Fitting a minibinder to the helical face of KhpA

The bacterial RNA-binding protein KhpA has a surface where helices lie side by side, presenting leucines, valines and alanines along with several threonines and arginines. A 65-residue minibinder covers this patch, mainly with its first two helices.

The target sequence: MGDVRALVQVVARALADDPSQVTVTEGEHRGISVVEVFMAPGELGRLIGRQGRTAQALRTLAQTTAERDGRKVQVEFRDGSPRR

The starting binder: DYLTEDEAVRKLTRNMHRFMKATGVKDLHVFRPGVLQLIHALLGPDADAERIFNRIDARVKELAQ

Computed backbone of the complex, before any changes:
């Protein structure tokens, strides 16, 4: 479970201009791992707005990882902070 | 905006090596579709992603030794 979060965090930070602004959390919802990627607003735009390539790459890697364990994963992208 | 090729190769090598260790995968080709997508995301759509993937693959193999 934590392995998918760590993997997504490593990749998301490789894509960011400022890795310190990237936070990745993982939770479970009804047996499905939900990995949330939080990025600075400007970096989120790059993640999504470049034809969605970065977001798709992260989903592809996470799905490949989860499939090897027979698990389902959802990757969600958010701007801002995971905390309130 | 885009990284240089050398910068992208260094970042992806390091990160994919960690990614492979965490998943128990020993062959970078398992993640080929995702890695090709990352190369285009970091270097732009005109990058020679296949050649750059091969550079990364070679570097990952060196780190695994």
């Amino acid at each position: 479970m934590g392995d998918v979060r760590a993997l997504v965090q490593v990749v998301a930070r490789a894509l960011a201009d400022d890795p310190s602004q990237v936070t990745v959390t993982e939770g479970e919802h009804r047996g499905i791992s939900v990995v949330e990627v939080f990025m600075a607003p400007g970096e989120l735009g790059r993640l999504i707005g470049r034809q969605g390539r970065t977001a798709q790459a992260l989903r592809t890697l996470a799905q490949t990882t989860a499939e090897r364990d027979g698990r389902k994963v959802q990757v969600e992208f958010r701007d801002g902070s995971p905390r309130r | 905006d885009y990284l240089t090729e050398d910068e992208a190769v260094r970042k992806l090598t390091r990160n994919m090596h960690r990614f492979m260790k965490a998943t128990g995968v020993k062959d970078l080709h398992v993640f080929r579709p995702g890695v090709l997508q990352l190369i285009h995301a970091l270097l732009g759509p005109d990058a020679d992603a296949e050649r750059i993937f091969n550079r990364i693959d070679a570097r990952v193999k060196e780190l695994a030794q």

Each trial makes one substitution in the binder and compares the variant with the template, meaning the best design so far. All structures and binding effects are computed rather than measured, and the predictions may be mistaken.

1. Predicted binding by the Leu38Gly variant trails that of the template. Leu38, on the binder's second helix, rests against the target's Val11, Ala57 and Leu61, whereas the glycine variant cannot be placed reliably on the target. Glycine removes the nonpolar side chain and tends to loosen a helix, and either effect could account for the loss.

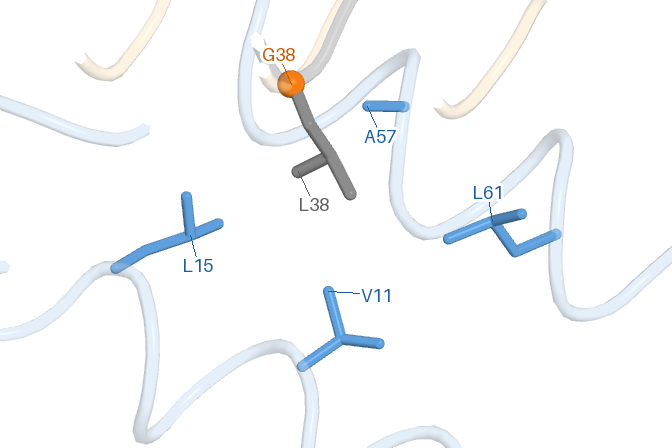
Leu38Gly laid onto the template's pose, with the old side chain in gray, the new residue in orange and target Val11, Leu15, Ala57 and Leu61 in blue. Here and below, any dashes link polar atoms that lie close in one sampled model; the text counts only contacts that most of the models share.

2. Next comes Ala41Glu, and the result is a looser predicted binder than the template. Ala41, on the binder's second helix, lies against target Arg53 and Thr54 and makes a backbone hydrogen bond to target Arg50. Glutamate might seem a natural partner for those arginines, but no dependable bound structure emerges. The longer side chain may simply lack room.

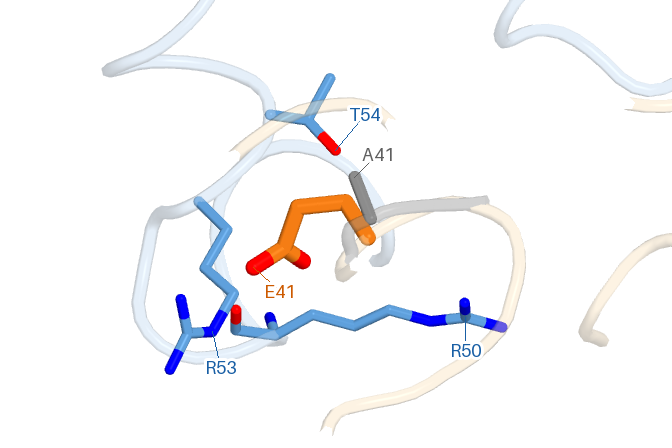
Ala41Glu laid onto the template's pose, beside target Arg50, Arg53 and Thr54.

3. With Phe31Thr, the binder is predicted to underperform the template. The phenylalanine ring extends from the second helix to the target's Leu61 and Thr64, and without it the binding arrangement is uncertain. Threonine is probably too short and polar to cover the same surface.

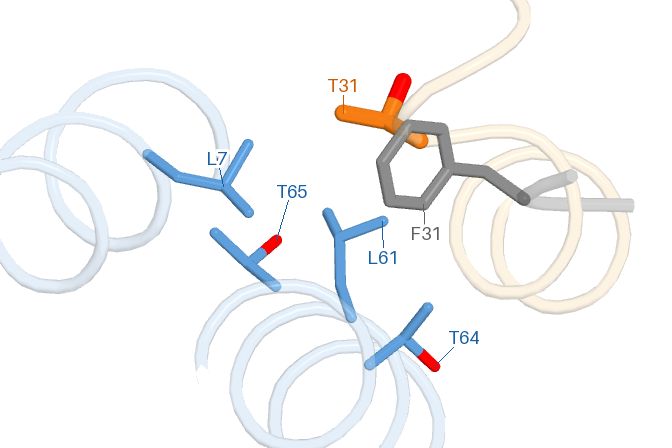
Phe31Thr with target Leu7, Leu61, Thr64 and Thr65.

4. Per the model, Gln37Tyr probably lowers affinity for the target. Gln37, on the binder's second helix, touches target Gln56 and Ala57 and hydrogen-bonds to target Thr60. The variant has no convincing placement, so its contacts are unknown. A rigid ring may be unable to reproduce the hydrogen bond that a slimmer, flexible side chain makes.

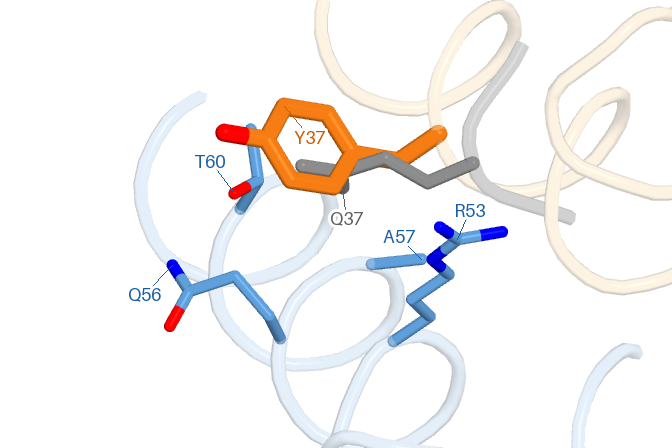
Gln37Tyr with target Arg53, Gln56, Ala57 and Thr60.

5. Computed binding by the Phe31Tyr variant surpasses that of the template. The ring still meets target Leu61 and Thr64, while binder Val25 loses its contact with target Arg68. Set beside the threonine result, this suggests that the site prefers an aromatic ring. The added hydroxyl may suit the nearby target threonines, though no new contact explains the gain at this stage. Phe31Tyr is carried forward.

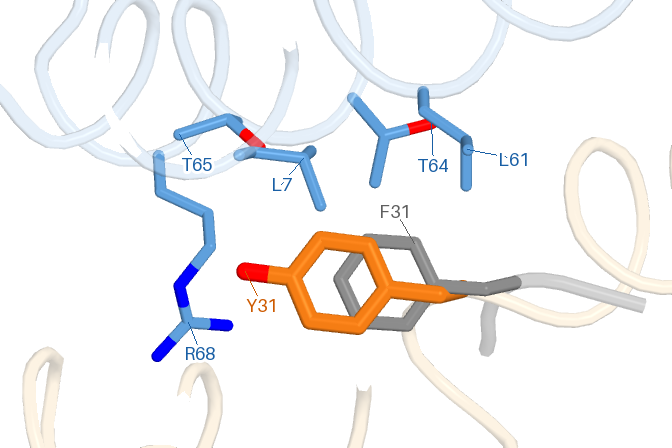
Phe31Tyr with target Leu7, Leu61, Thr64, Thr65 and Arg68.

6. The substitution here is Leu38Met, and the variant is modelled as a looser binder than the template. Leucine contacts the target's Val11 and Ala57, whereas methionine keeps Ala57 but trades Val11 for Thr54. Binder Leu42 also parts from target Leu15. Being nonpolar is apparently not enough at position 38, and where the side chain points may matter too.

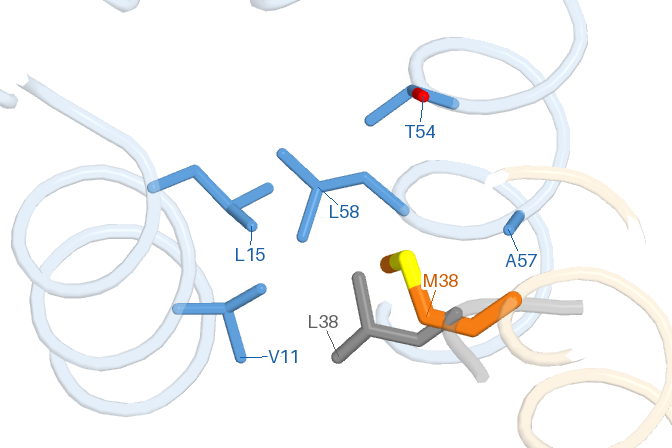
Leu38Met with target Val11, Leu15, Thr54, Ala57 and Leu58.

7. With Thr23Arg, the binder is expected to perform like the template. Threonine, on the first helix, touches target Asp3. Arginine keeps that contact and adds a salt bridge to it, but also brings its positive charge close to target Arg68. The attraction and repulsion may cancel, and the template keeps Thr23.

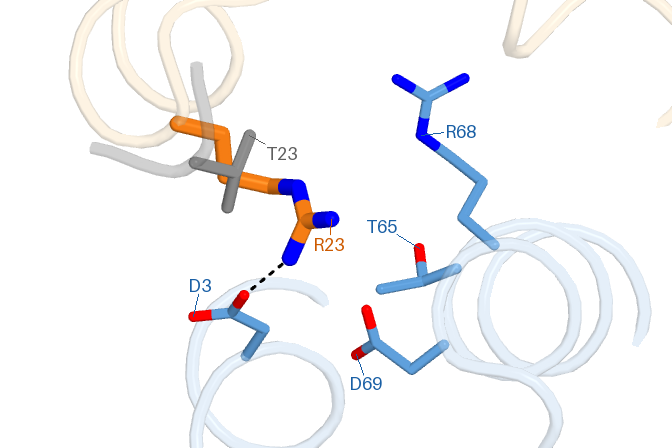
Thr23Arg with target Asp3, Thr65, Arg68 and Asp69.

8. According to the model, Leu38Tyr probably leaves affinity about where it is. Tyrosine meets target Val11 and Ala57, as leucine does. Elsewhere, binder Val25 regains target Arg68 and binder Tyr31 hydrogen-bonds to target Thr65, while binder Leu42 loses target Leu15. Methionine causes that same loss, so keeping hold of target Val11 may be part of why tyrosine fares better. The template retains Leu38.

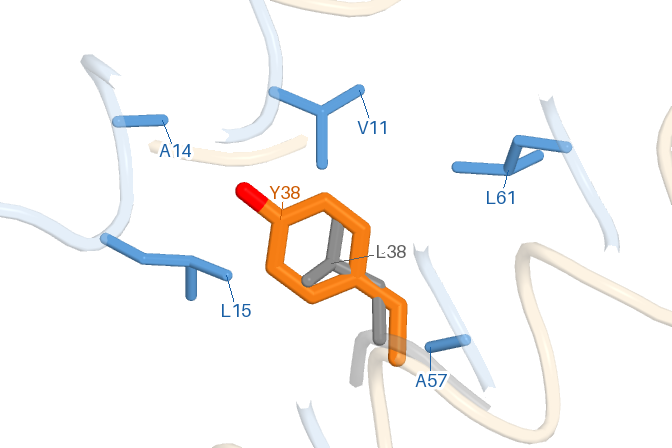
Leu38Tyr with target Val11, Ala14, Leu15, Ala57 and Leu61.

9. Predicted binding by the Asn15Ile variant far surpasses that of the template. On the first helix, asparagine holds a polar side chain against the target's Val10. Isoleucine settles on target Ala14 instead, and binder Val25 picks up target Arg68. Burying an amide means stripping away its water, so a hydrocarbon side chain is likely a better match for this nonpolar stretch. Asn15Ile joins Phe31Tyr in the template.

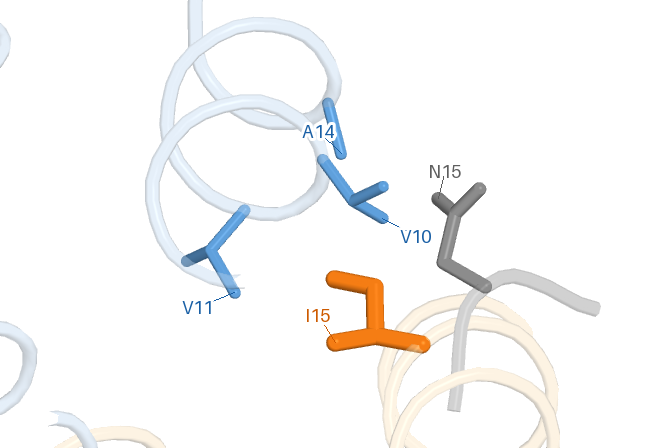
Asn15Ile with target Val10, Val11 and Ala14.

10. Lys11Leu is evaluated next, and the variant is predicted to bind about as tightly as the template. Lysine, on the first helix, donates a hydrogen bond to the backbone of target Ala14, while leucine only grazes that residue. The bond seems to add little, perhaps because water competes for it. The template keeps Lys11.

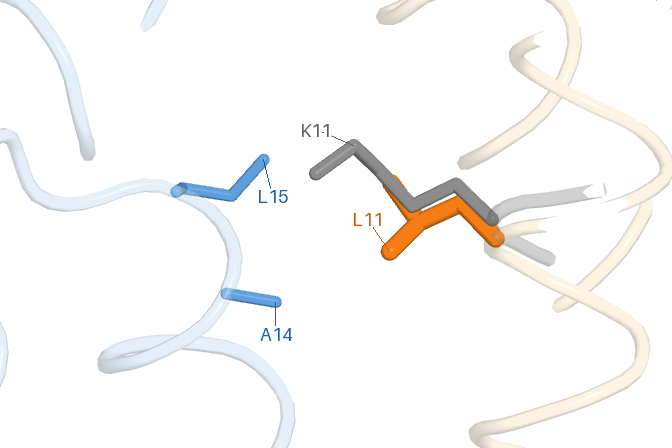
Lys11Leu with target Ala14 and Leu15.

11. With Phe19Val, the binder is computed to outperform the template by a wide margin. Phenylalanine reaches from the first helix to the target's Leu7, Val11 and Leu61, whereas valine sits on its Leu7 and Val10. Binder Thr23 and Tyr31 now also reach target Leu7, and Tyr31 gains a hydrogen bond to target Thr65. A plausible reading is that the bulky ring props the surfaces apart, and a smaller side chain lets its neighbors close in. Phe19Val is carried forward.

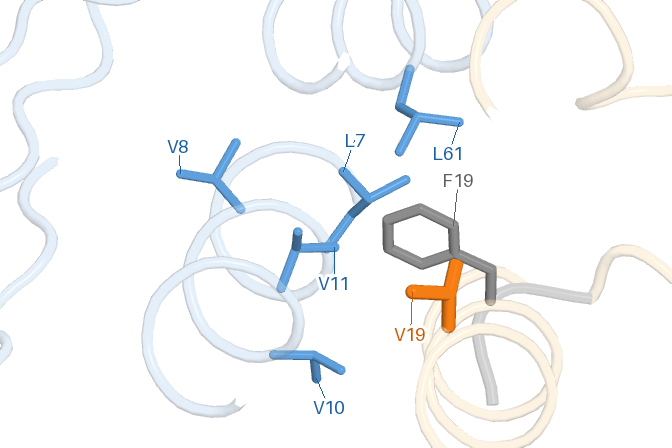
Phe19Val with target Leu7, Val8, Val10, Val11 and Leu61.

12. Per the model, Val35Met probably does not alter affinity. Valine, on the second helix, only brushes target Leu61, and methionine does the same. The extra length appears to find no more surface to cover, and the template is unchanged.

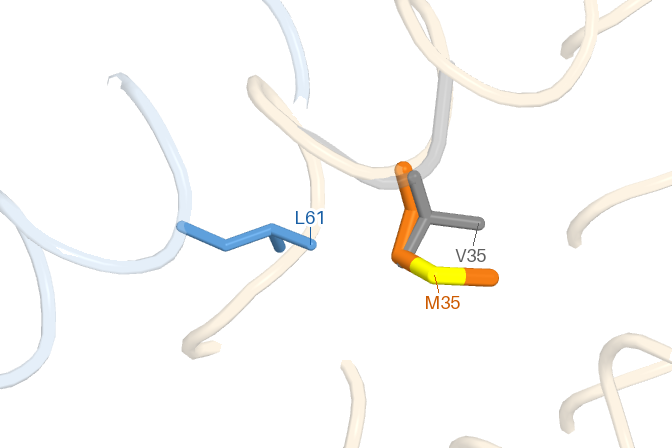
Val35Met with target Leu61.

13. Modelled binding by the Gln37Glu variant resembles that of the template. Both side chains lie against target Ala57 and Thr60 and hydrogen-bond to the latter. Unlike tyrosine, glutamate has nearly the shape of glutamine, which suggests that shape and hydrogen bonding count for more here than charge. Gln37 stays in the template.

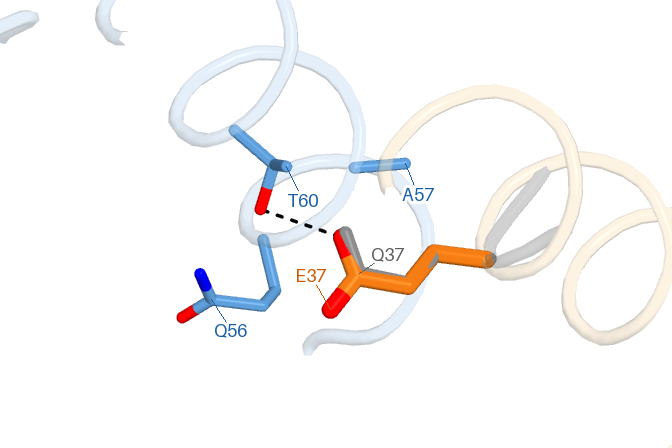
Gln37Glu with target Gln56, Ala57 and Thr60.

14. This trial evaluates Val25Ala, and the result is about as tight a predicted binder as the template. Valine, in the loop after the first helix, leans on target Arg68, which alanine scarcely reaches. That contact has come and gone in earlier trials and seems to contribute little. The template keeps Val25.

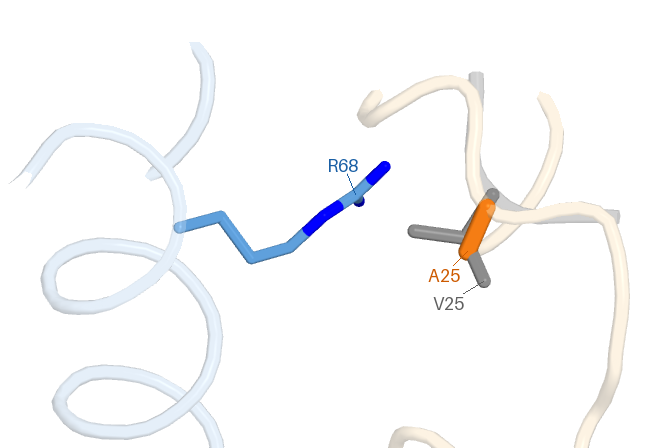
Val25Ala with target Arg68.

15. With Ala22Lys, the binder is predicted to perform like the template. Alanine, on the first helix, makes only glancing contact with target Asp3 and Ala6. Lysine lies across target Ala6 and Val10, and binder Pro45 meets target Arg53. The added contact brings no clear benefit, possibly because pinning down a flexible lysine has its own cost. The template retains Ala22.

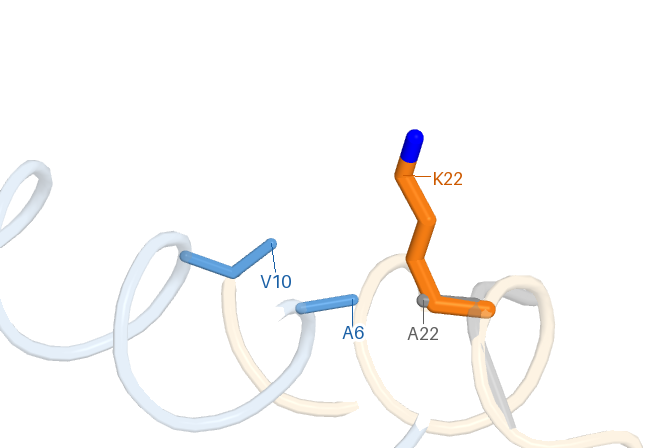
Ala22Lys with target Ala6 and Val10.

16. The model indicates that Gly34Tyr sharply lowers affinity. Glycine, on the second helix, sits just within reach of target Ala57, Thr60 and Leu61, and tyrosine presses against them. Binder Gln37 gains target Gln56 and binder Leu38 gains target Leu15, but binder Val19 loses target Val10 and binder Tyr31 loses target Leu7. The ring seems to act as a wedge, undoing some of the fit that came with Phe19Val. Gly34 stays in the template.

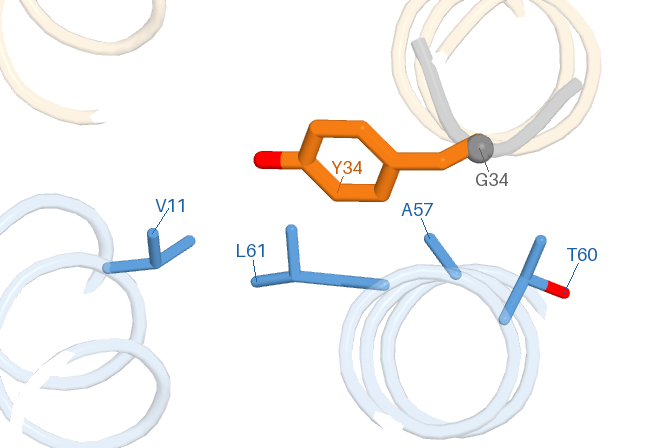
Gly34Tyr with target Val11, Ala57, Thr60 and Leu61.

17. Predicted binding by the Ile15Val variant resembles that of the template. Isoleucine by now touches both Val11 and Ala14 of the target. Valine keeps only Val11, while binder Pro45 gains target Arg53. Both side chains are branched and nonpolar, unlike the original asparagine, so that character seems to matter more than exact length. The template keeps Ile15.

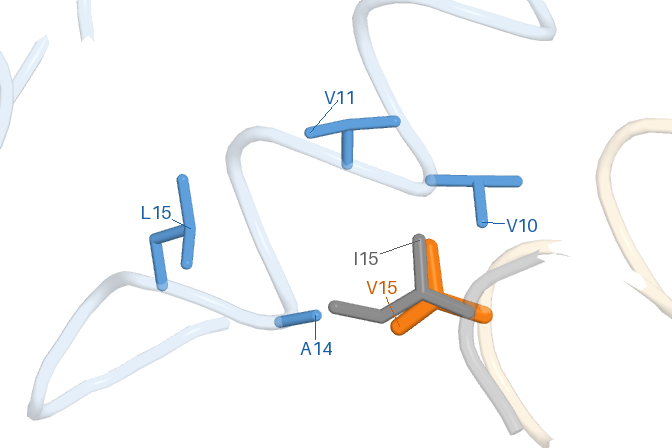
Ile15Val with target Val10, Val11, Ala14 and Leu15.

The best design in the series is Asn15Ile/Phe19Val/Phe31Tyr. It is predicted to bind far better than the starting binder, and its interface is modelled with confidence.

Its sequence: DYLTEDEAVRKLTRIMHRVMKATGVKDLHVYRPGVLQLIHALLGPDADAERIFNRIDARVKELAQ

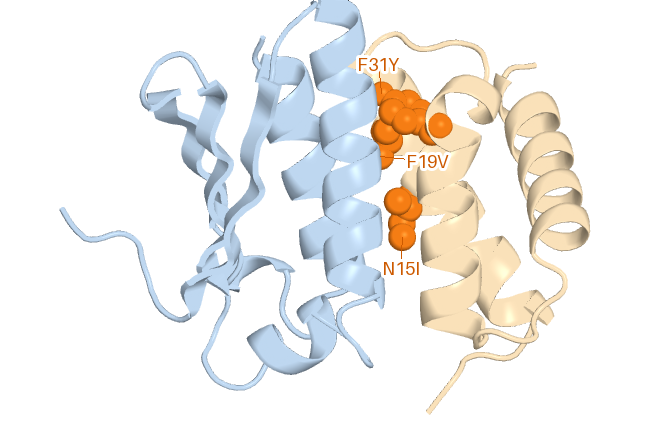
The whole final complex, with the target in pale blue, the binder in pale orange and the Asn15Ile/Phe19Val/Phe31Tyr side chains as orange spheres.

On the binder's first helix, the predictions favor compact, branched, nonpolar side chains against the target's Leu7, Val10, Val11 and Ala14: isoleucine or valine at position 15, and valine at 19. On the second helix they favor tyrosine at 31, where it covers target Leu7, Leu61 and Thr64 and hydrogen-bonds to Thr65. Binder position 38 takes leucine or tyrosine over target Ala57, and position 37 takes glutamine or glutamate to hydrogen-bond with target Thr60. Binder Gly34 and Ala41 appear best left small, though each is compared with just one alternative.

The same predictions argue against a polar amide at binder position 15, an aromatic ring at 19, 34 or 37, threonine at 31, glycine or methionine at 38, and glutamate at 41. The substitutions tried at 11, 22, 23, 25 and 35 make little difference, even when they add a salt bridge or remove a hydrogen bond. Above all, the predictions favor a close nonpolar fit, with each side chain small enough to let its neighbors reach the target.